Q: The target is a HesB/YadR/YfhF-family protein from Caldalkalibacillus, possibly just one domain of it, and the binder is a nanobody.

Target sequence: MILHVQLEERAKNWLVSKGKMLTVQLLKARGCCGGGPMELTTRLGEPDDPQRFKEIQVDDLRIFVPYHIEQFLKEDELQLKLWGLGPFKSIVVANRVDLF

Starting nanobody: QVQLVESGGGLVQAGGSLRLSCAASRSDFTFLSMGWYRQAPGKQRELVADILIGGFTLYADSVKGRFTIARDNAKNTAYLQMNSLKPEDTAVYYCNALDLENPSKSLWGQGTQVTVSS

The two are predicted to dock like this:
Amino acid sequence: MILHVQLEERAKNWLVSKGKMLTVQLLKARGCCGGGPMELTTRLGEPDDPQRFKEIQVDDLRIFVPYHIEQFLKEDELQLKLWGLGPFKSIVVANRVDLF
Amino acid sequence: QVQLVESGGGLVQAGGSLRLSCAASRSDFTFLSMGWYRQAPGKQRELVADILIGGFTLYADSVKGRFTIARDNAKNTAYLQMNSLKPEDTAVYYCNALDLENPSKSLWGQGTQVTVSS
């Protein structure tokens, strides 16, 4: 199954200005009671362990996604949007499903 | 520190079967996923099969229908049943596991050789 990436134009333009590479990764969310759900997050640049990731090209952007990502999405596509204000912007996975 | 202990590799004729096992050294560790990657000489390490704690499986296209992955969460162990083996399956097979509490980092086994002769 081929994963389609939907990257909103604002997010695309911002990512171009930040080095054209984005890693989508799973992290354990921290809650007030410890042990939150697994959620998809992003960071700029390449992954530390590239063997665990697939690379998807979107125009001249490189998007790294983990194996099993489809299990953490509401649709069969990855929806990426820019969120935040001023210097505190980041790309978010708009259609993520929190699991475990 | 937890370690992954691999077993089950060896030499087998084409068309034969092998069963790989990967066990955690500690029972108090919970893994989000467990699976195998393989590396043939001169090639990059590639995903073979992986299984999530919830039971969802992922297979490389080259092994679908021939390999079956399963996990026993009580024993913190994964199994890879490899049937209808081909010479192109020859590689070092590495177990990999993701810690449920820190899934951005993985644990790797030391590898076990699988050699399929024609």

How does this design sit?

A: All structures here are computer models, and the binding outcomes are predictions drawn from them, not measurements. Numbering runs sequentially along each chain, with no antibody scheme.

CDR1 touches the target's Phe100, while CDR2 lies against its Tyr67, His68, Gln71 and Phe100. CDR3 reaches the target's strand residues Leu26, Leu27, Lys28 and Met38, and its loop residues Asp49 and Arg52. The framework also takes part, meeting the target's Gln51, Arg52 and Tyr67.

Q: The first round changes the binder's CDR3: leucine 98 to phenylalanine and serine 106 to asparagine. What happens?

A: The variant comes out far behind in the prediction. Originally, Leu98 rests against the target's Arg52 and Ser106 hydrogen-bonds to its Asp49. With both side chains enlarged, the model finds no reliable placement. Crowding is plausible, though either substitution could be responsible.

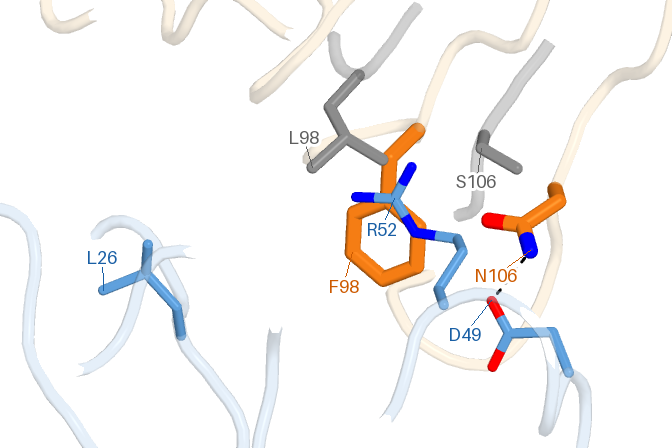
Phenylalanine 98 and asparagine 106 near the target's Leu26, Asp49 and Arg52, with old side chains gray, new ones orange and target residues blue. Only one of the repeated predictions is pictured each time, with dashes for its possible hydrogen bonds; only those that persist from model to model count as bonds in the text.

Q: What about serine 33 to threonine in CDR1, with leucine 52 to isoleucine in CDR2?

A: This is expected to be a weaker binder, and its position is uncertain. In the baseline, the best design so far, Ser33 grazes the target's Arg52 and Leu52 lies against its His68 and Gln71. Both replacements branch close to the backbone, which may fit poorly.

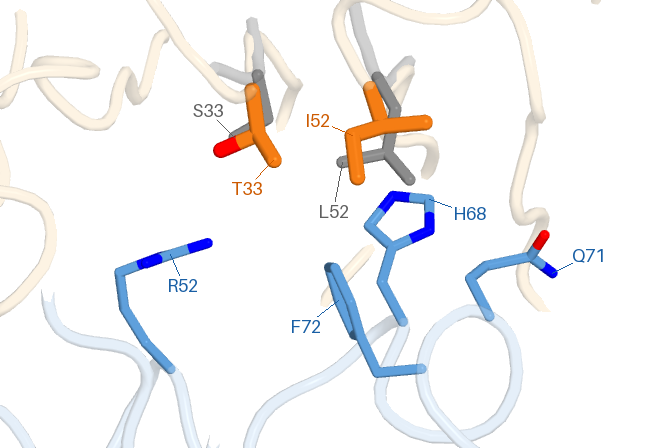
Threonine 33 and isoleucine 52 with the target's Arg52, His68, Gln71 and Phe72.

Q: And asparagine 96 to threonine with leucine 100 to proline, both in CDR3?

A: By the model, the variant is much less likely to bind. Asn96 normally hydrogen-bonds to the target's Arg52, and Leu100 touches its Met38. No dependable pose emerges. Proline could distort the loop, but its effect cannot be separated from threonine's.

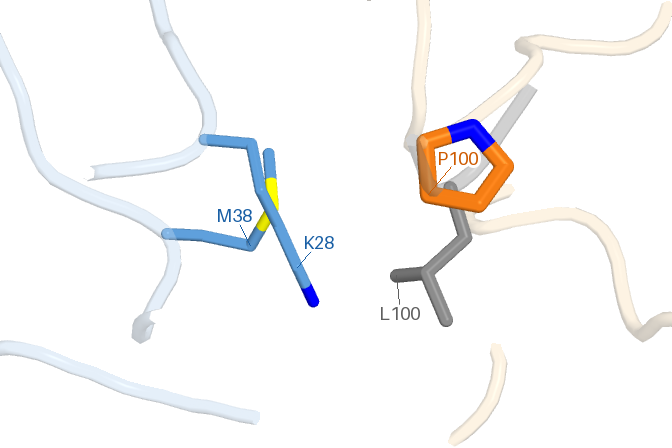
Proline 100 overlaid on the baseline pose, near the target's Lys28 and Met38.

Q: Suppose leucine 58 to proline, in CDR2, accompanies leucine 98 to phenylalanine?

A: The pair is predicted to be strongly deleterious. These leucines contact the target's Tyr67 and Arg52 respectively, and the variant has no convincing pose. Phe98 has now appeared in two poor variants, though never alone, and proline may disrupt the backbone by itself.

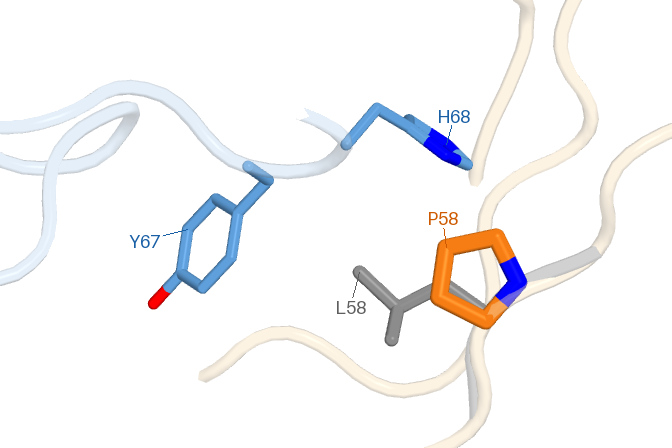
Proline 58 overlaid on the baseline pose, beside the target's Tyr67 and His68.

Q: How does serine 104 to glutamine, in CDR3, fare?

A: It comes out ahead in the prediction and becomes the baseline. Serine only brushes the target's Leu26 and Leu27, whereas glutamine settles against Leu27. The longer side chain probably spans a gap that serine leaves open.

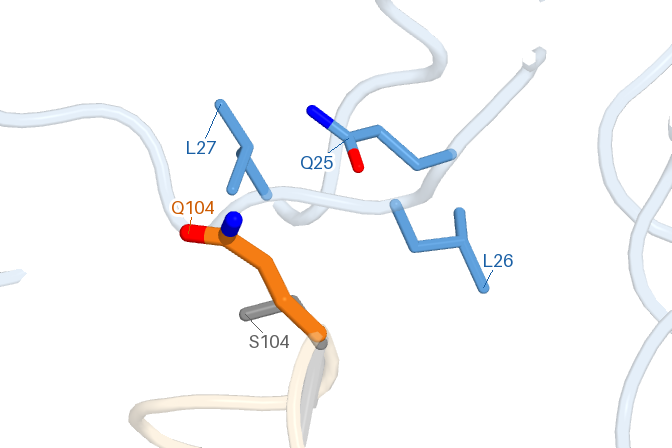
Glutamine 104 with the target's Gln25, Leu26 and Leu27.

Q: What follows from aspartate 50 to serine and isoleucine 51 to glycine, in CDR2?

A: A far weaker binder is expected, with no settled pose. Asp50 hydrogen-bonds to the target's His68, which Ile51 hardly reaches. Serine may be too short to keep that bond, and glycine may loosen the structure supporting CDR2.

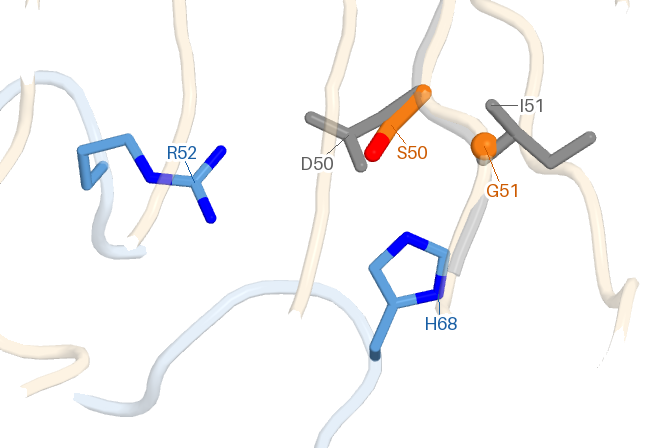
Serine 50 and glycine 51 overlaid on the baseline pose, near the target's Arg52 and His68.

Q: What about phenylalanine 56 to leucine in CDR2, with leucine 100 to aspartate in CDR3?

A: The model makes this variant less likely to bind. Leu56 keeps phenylalanine's contact with the target's Gln71 and adds its Phe100. Asp100, however, gives up leucine's contact with the target's Met38 and only skims Lys28. Nearby contacts rearrange, with the binder's Leu32 and Ile53 leaving the target's Phe100. Putting a charge in place of hydrophobic packing may be the cost.

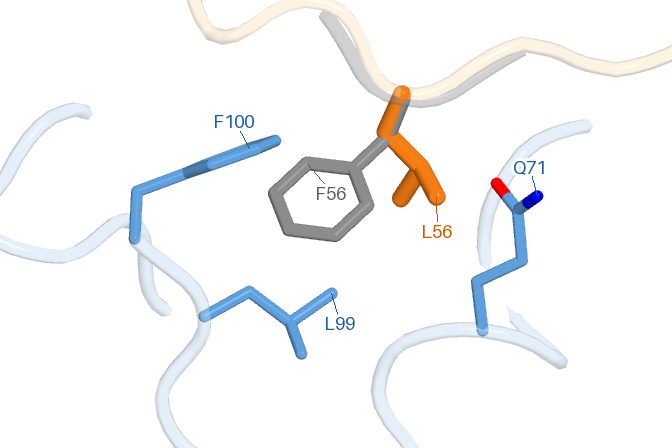
Leucine 56 with the target's Gln71, Leu99 and Phe100, the old binder overlaid on the new pose.

Q: And glycine 54 to asparagine with leucine 58 to valine, both in CDR2?

A: Together they are predicted to be beneficial, and both enter the baseline. Asparagine lies against the target's Phe100, which glycine scarcely touches. Valine retains the target's Tyr67 and adds His68, although the binder's Trp108 loses contact with the target's Arg52. Either substitution could account for the gain.

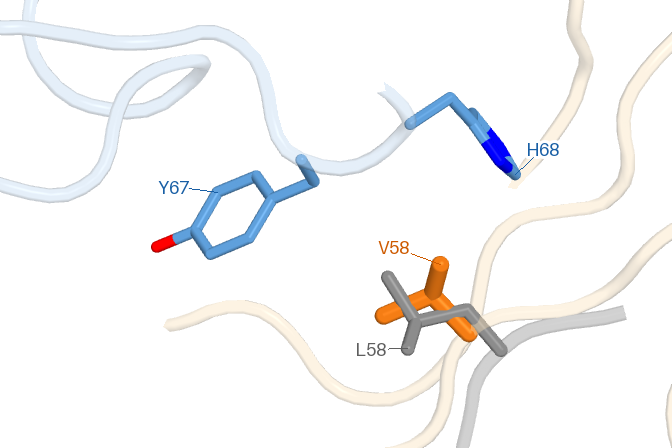
Valine 58 beside the target's Tyr67 and His68.

Q: What comes of asparagine 96 to serine and proline 103 to arginine, in CDR3?

A: The variant is expected to be a stronger binder, so both carry forward. Ser96 preserves the hydrogen bond to the target's Arg52, without asparagine's packing. Arg103 has no lasting contact, whereas proline touches the target's Leu26, Leu27 and Met38.

The pose also shifts. The binder's Leu32 gains the target's Leu26 and loses Phe100, while its Leu52 gains the target's Leu26 and Phe72 and loses Gln71. The binder's Tyr37 loses a hydrogen bond to the target's Arg52. The new hydrophobic seating may outweigh the losses, but neither substitution can be credited alone.

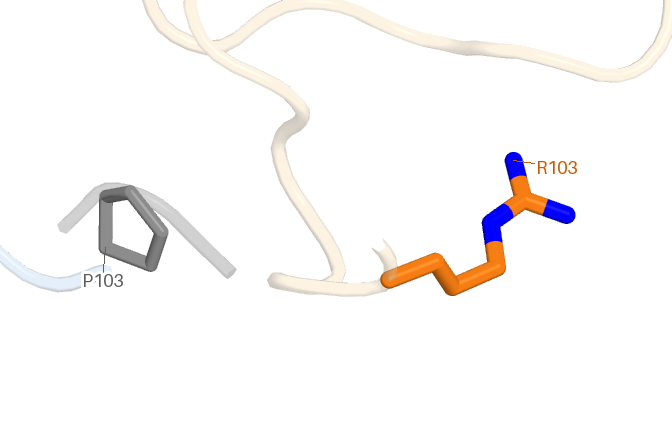
Arginine 103, with the old binder overlaid on the new pose and no target residue close enough to draw.

Q: What does phenylalanine 56 to leucine do by itself?

A: It makes the design more likely to bind, by the model, and joins the baseline. Phenylalanine here touches the target's Gln71 and Leu99, and leucine keeps only Gln71. Meanwhile, the binder's Leu52 gains the target's Met38, and its Asn54 gains packing against the target's Phe100, so less bulk may let CDR2 settle. This casts suspicion on Asp100 in the earlier pairing, although the baseline has since changed.

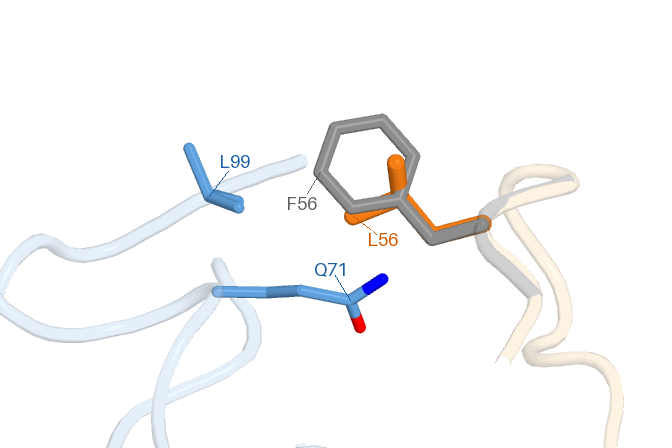
Leucine 56 with the target's Gln71 and Leu99.

Q: And serine 106 to isoleucine, in CDR3?

A: That lands far behind in the prediction. Isoleucine cannot supply serine's hydrogen bond to the target's Asp49, and the binder adopts a different pose, with Ile106 against the target's Arg52, Tyr67 and His68. The small hydroxyl side chain seems to help hold the baseline's orientation.

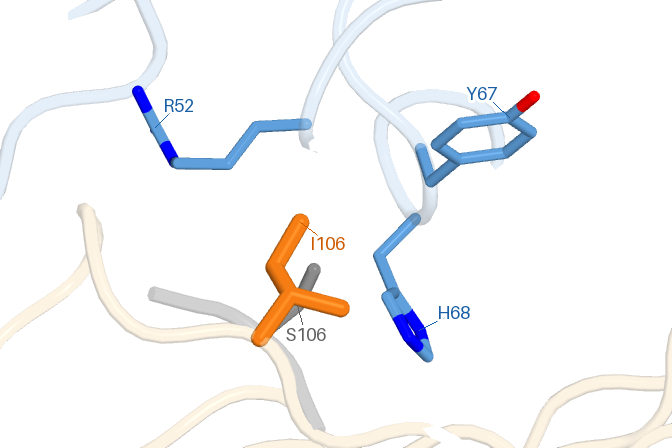
Isoleucine 106 with the target's Arg52, Tyr67 and His68, the old binder overlaid on the new pose.

Q: How about serine 96 to arginine, also in CDR3?

A: The substitution is predicted to be highly deleterious, leaving no trustworthy pose. Serine hydrogen-bonds to the target's Arg52. Another arginine there would probably bring both crowding and charge repulsion.

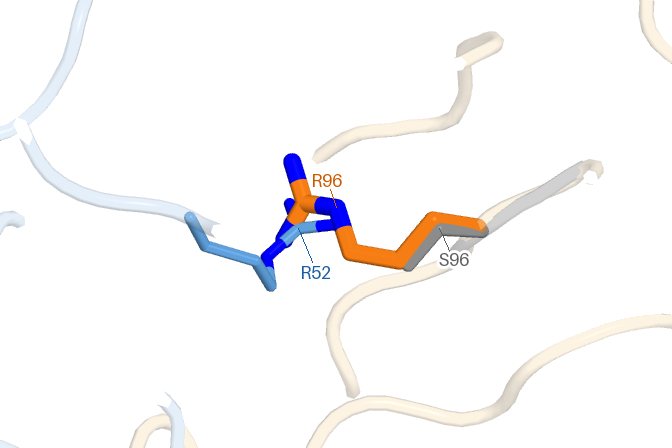
Arginine 96 overlaid on the baseline pose, near the target's Arg52.

Q: What about its neighbor, alanine 97 to aspartate?

A: It is predicted to be neutral, and the baseline keeps alanine. Both residues only graze the target's Arg52, so the added negative charge forms no salt bridge. The backbone of the binder's Ser96 gains a hydrogen bond to that arginine, without evident benefit.

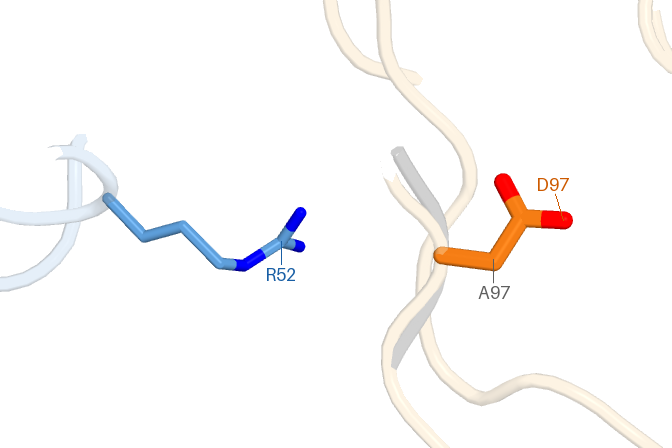
Aspartate 97 near the target's Arg52.

Q: In CDR2, what does leucine 52 to tyrosine do?

A: Binding becomes much less likely, by the model. Leucine now nestles among the target's Leu26, Met38, His68 and Phe72, while the tyrosine variant cannot be placed with confidence. Its ring is probably too large for this mostly hydrophobic site.

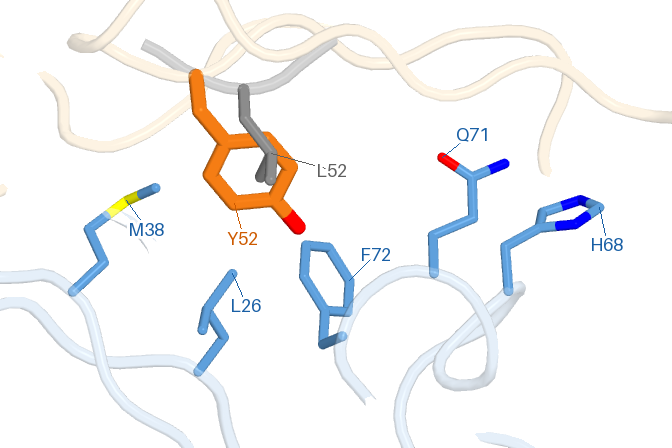
Tyrosine 52 with the target's Leu26, Met38, His68, Gln71 and Phe72.

Q: And leucine 52 to aspartate?

A: This too is expected to be a much weaker binder. Aspartate keeps the target's His68 and hydrogen-bonds to Gln71, but abandons Leu26, Met38 and Phe72. The pose shifts, and the binder's Leu32 also leaves the target's Leu26 and Met38. New contacts elsewhere, with the target's Lys28 and Arg52, apparently cannot replace that hydrophobic packing.

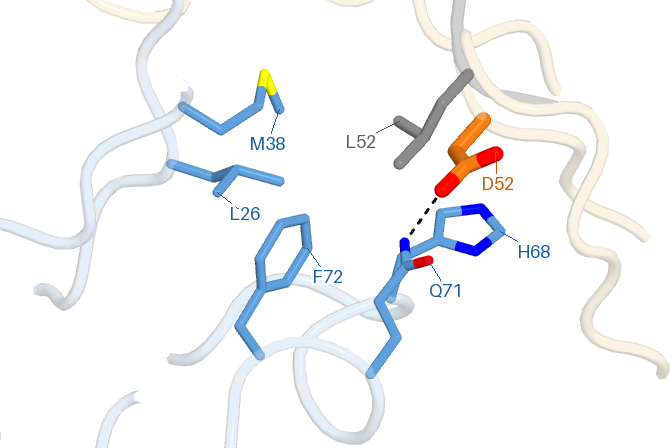
Aspartate 52 with the target's Leu26, Met38, His68, Gln71 and Phe72.

Q: What about serine 33 to alanine, in CDR1?

A: The prediction comes out about level, and serine stays. By now Ser33 hydrogen-bonds to the target's Arg52, which alanine only brushes. That bond appears dispensable, perhaps because other binder residues also engage the arginine.

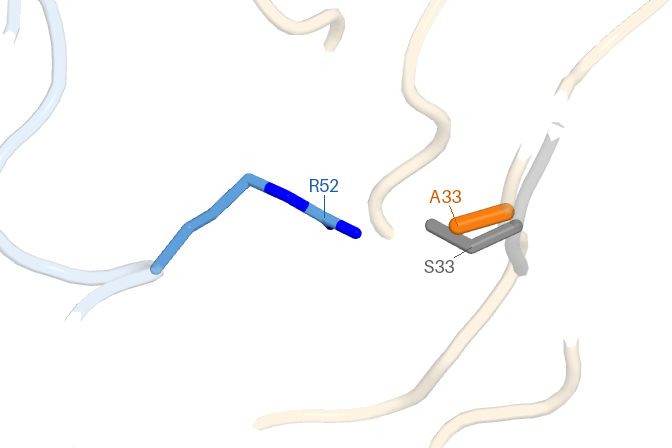
Alanine 33 near the target's Arg52.

Q: Which design is best overall?

A: The baseline carrying Asn54, Leu56, Val58, Ser96, Arg103 and Gln104. It comes out far ahead of the start in the prediction, with a confidently modeled interface.

Final nanobody: QVQLVESGGGLVQAGGSLRLSCAASRSDFTFLSMGWYRQAPGKQRELVADILINGLTVYADSVKGRFTIARDNAKNTAYLQMNSLKPEDTAVYYCSALDLENRQKSLWGQGTQVTVSS

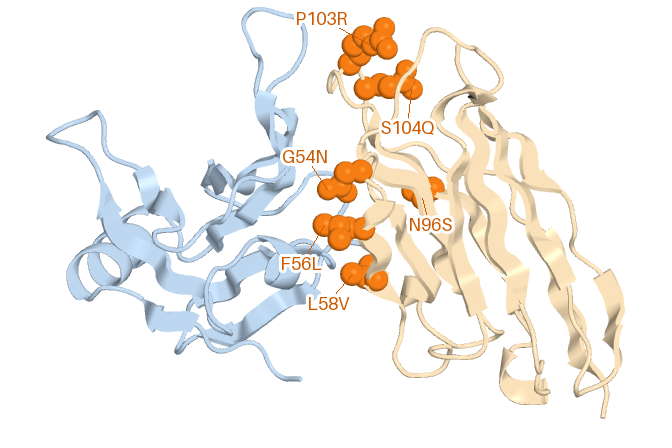
The final complex, with the target pale blue, the binder pale orange and side chains that differ from the start as orange spheres.

Q: What does this target want from a binder?

A: The predictions favor medium-sized hydrophobic side chains against the target's Leu26, Met38 and Phe72. The binder's Leu52 is central, with Leu32 alongside. Around them, the favored design sets Leu56 against the target's Gln71, Val58 and Leu47 against its Tyr67, and Asn54 against its Phe100. Gln104 helps when introduced, although it makes no notable contact in the final pose.

On the polar side, the predictions favor short hydrogen-bonding partners: the binder's Ser106 for the target's Asp49, and Ser96 for its Arg52. The binder's Asp50, never varied alone, forms a salt bridge with that arginine and a hydrogen bond with the target's His68. The framework's Tyr37, Arg45 and Trp108 add support along the same target loop.

Binder positions 33 and 97 tolerate alanine and aspartate respectively, without gain. The predictions argue against tyrosine or aspartate at binder position 52, arginine at 96 and isoleucine at 106. Phenylalanine at 98, proline at 58 or 100 and aspartate at 100 also warrant caution, though they appear only in paired substitutions.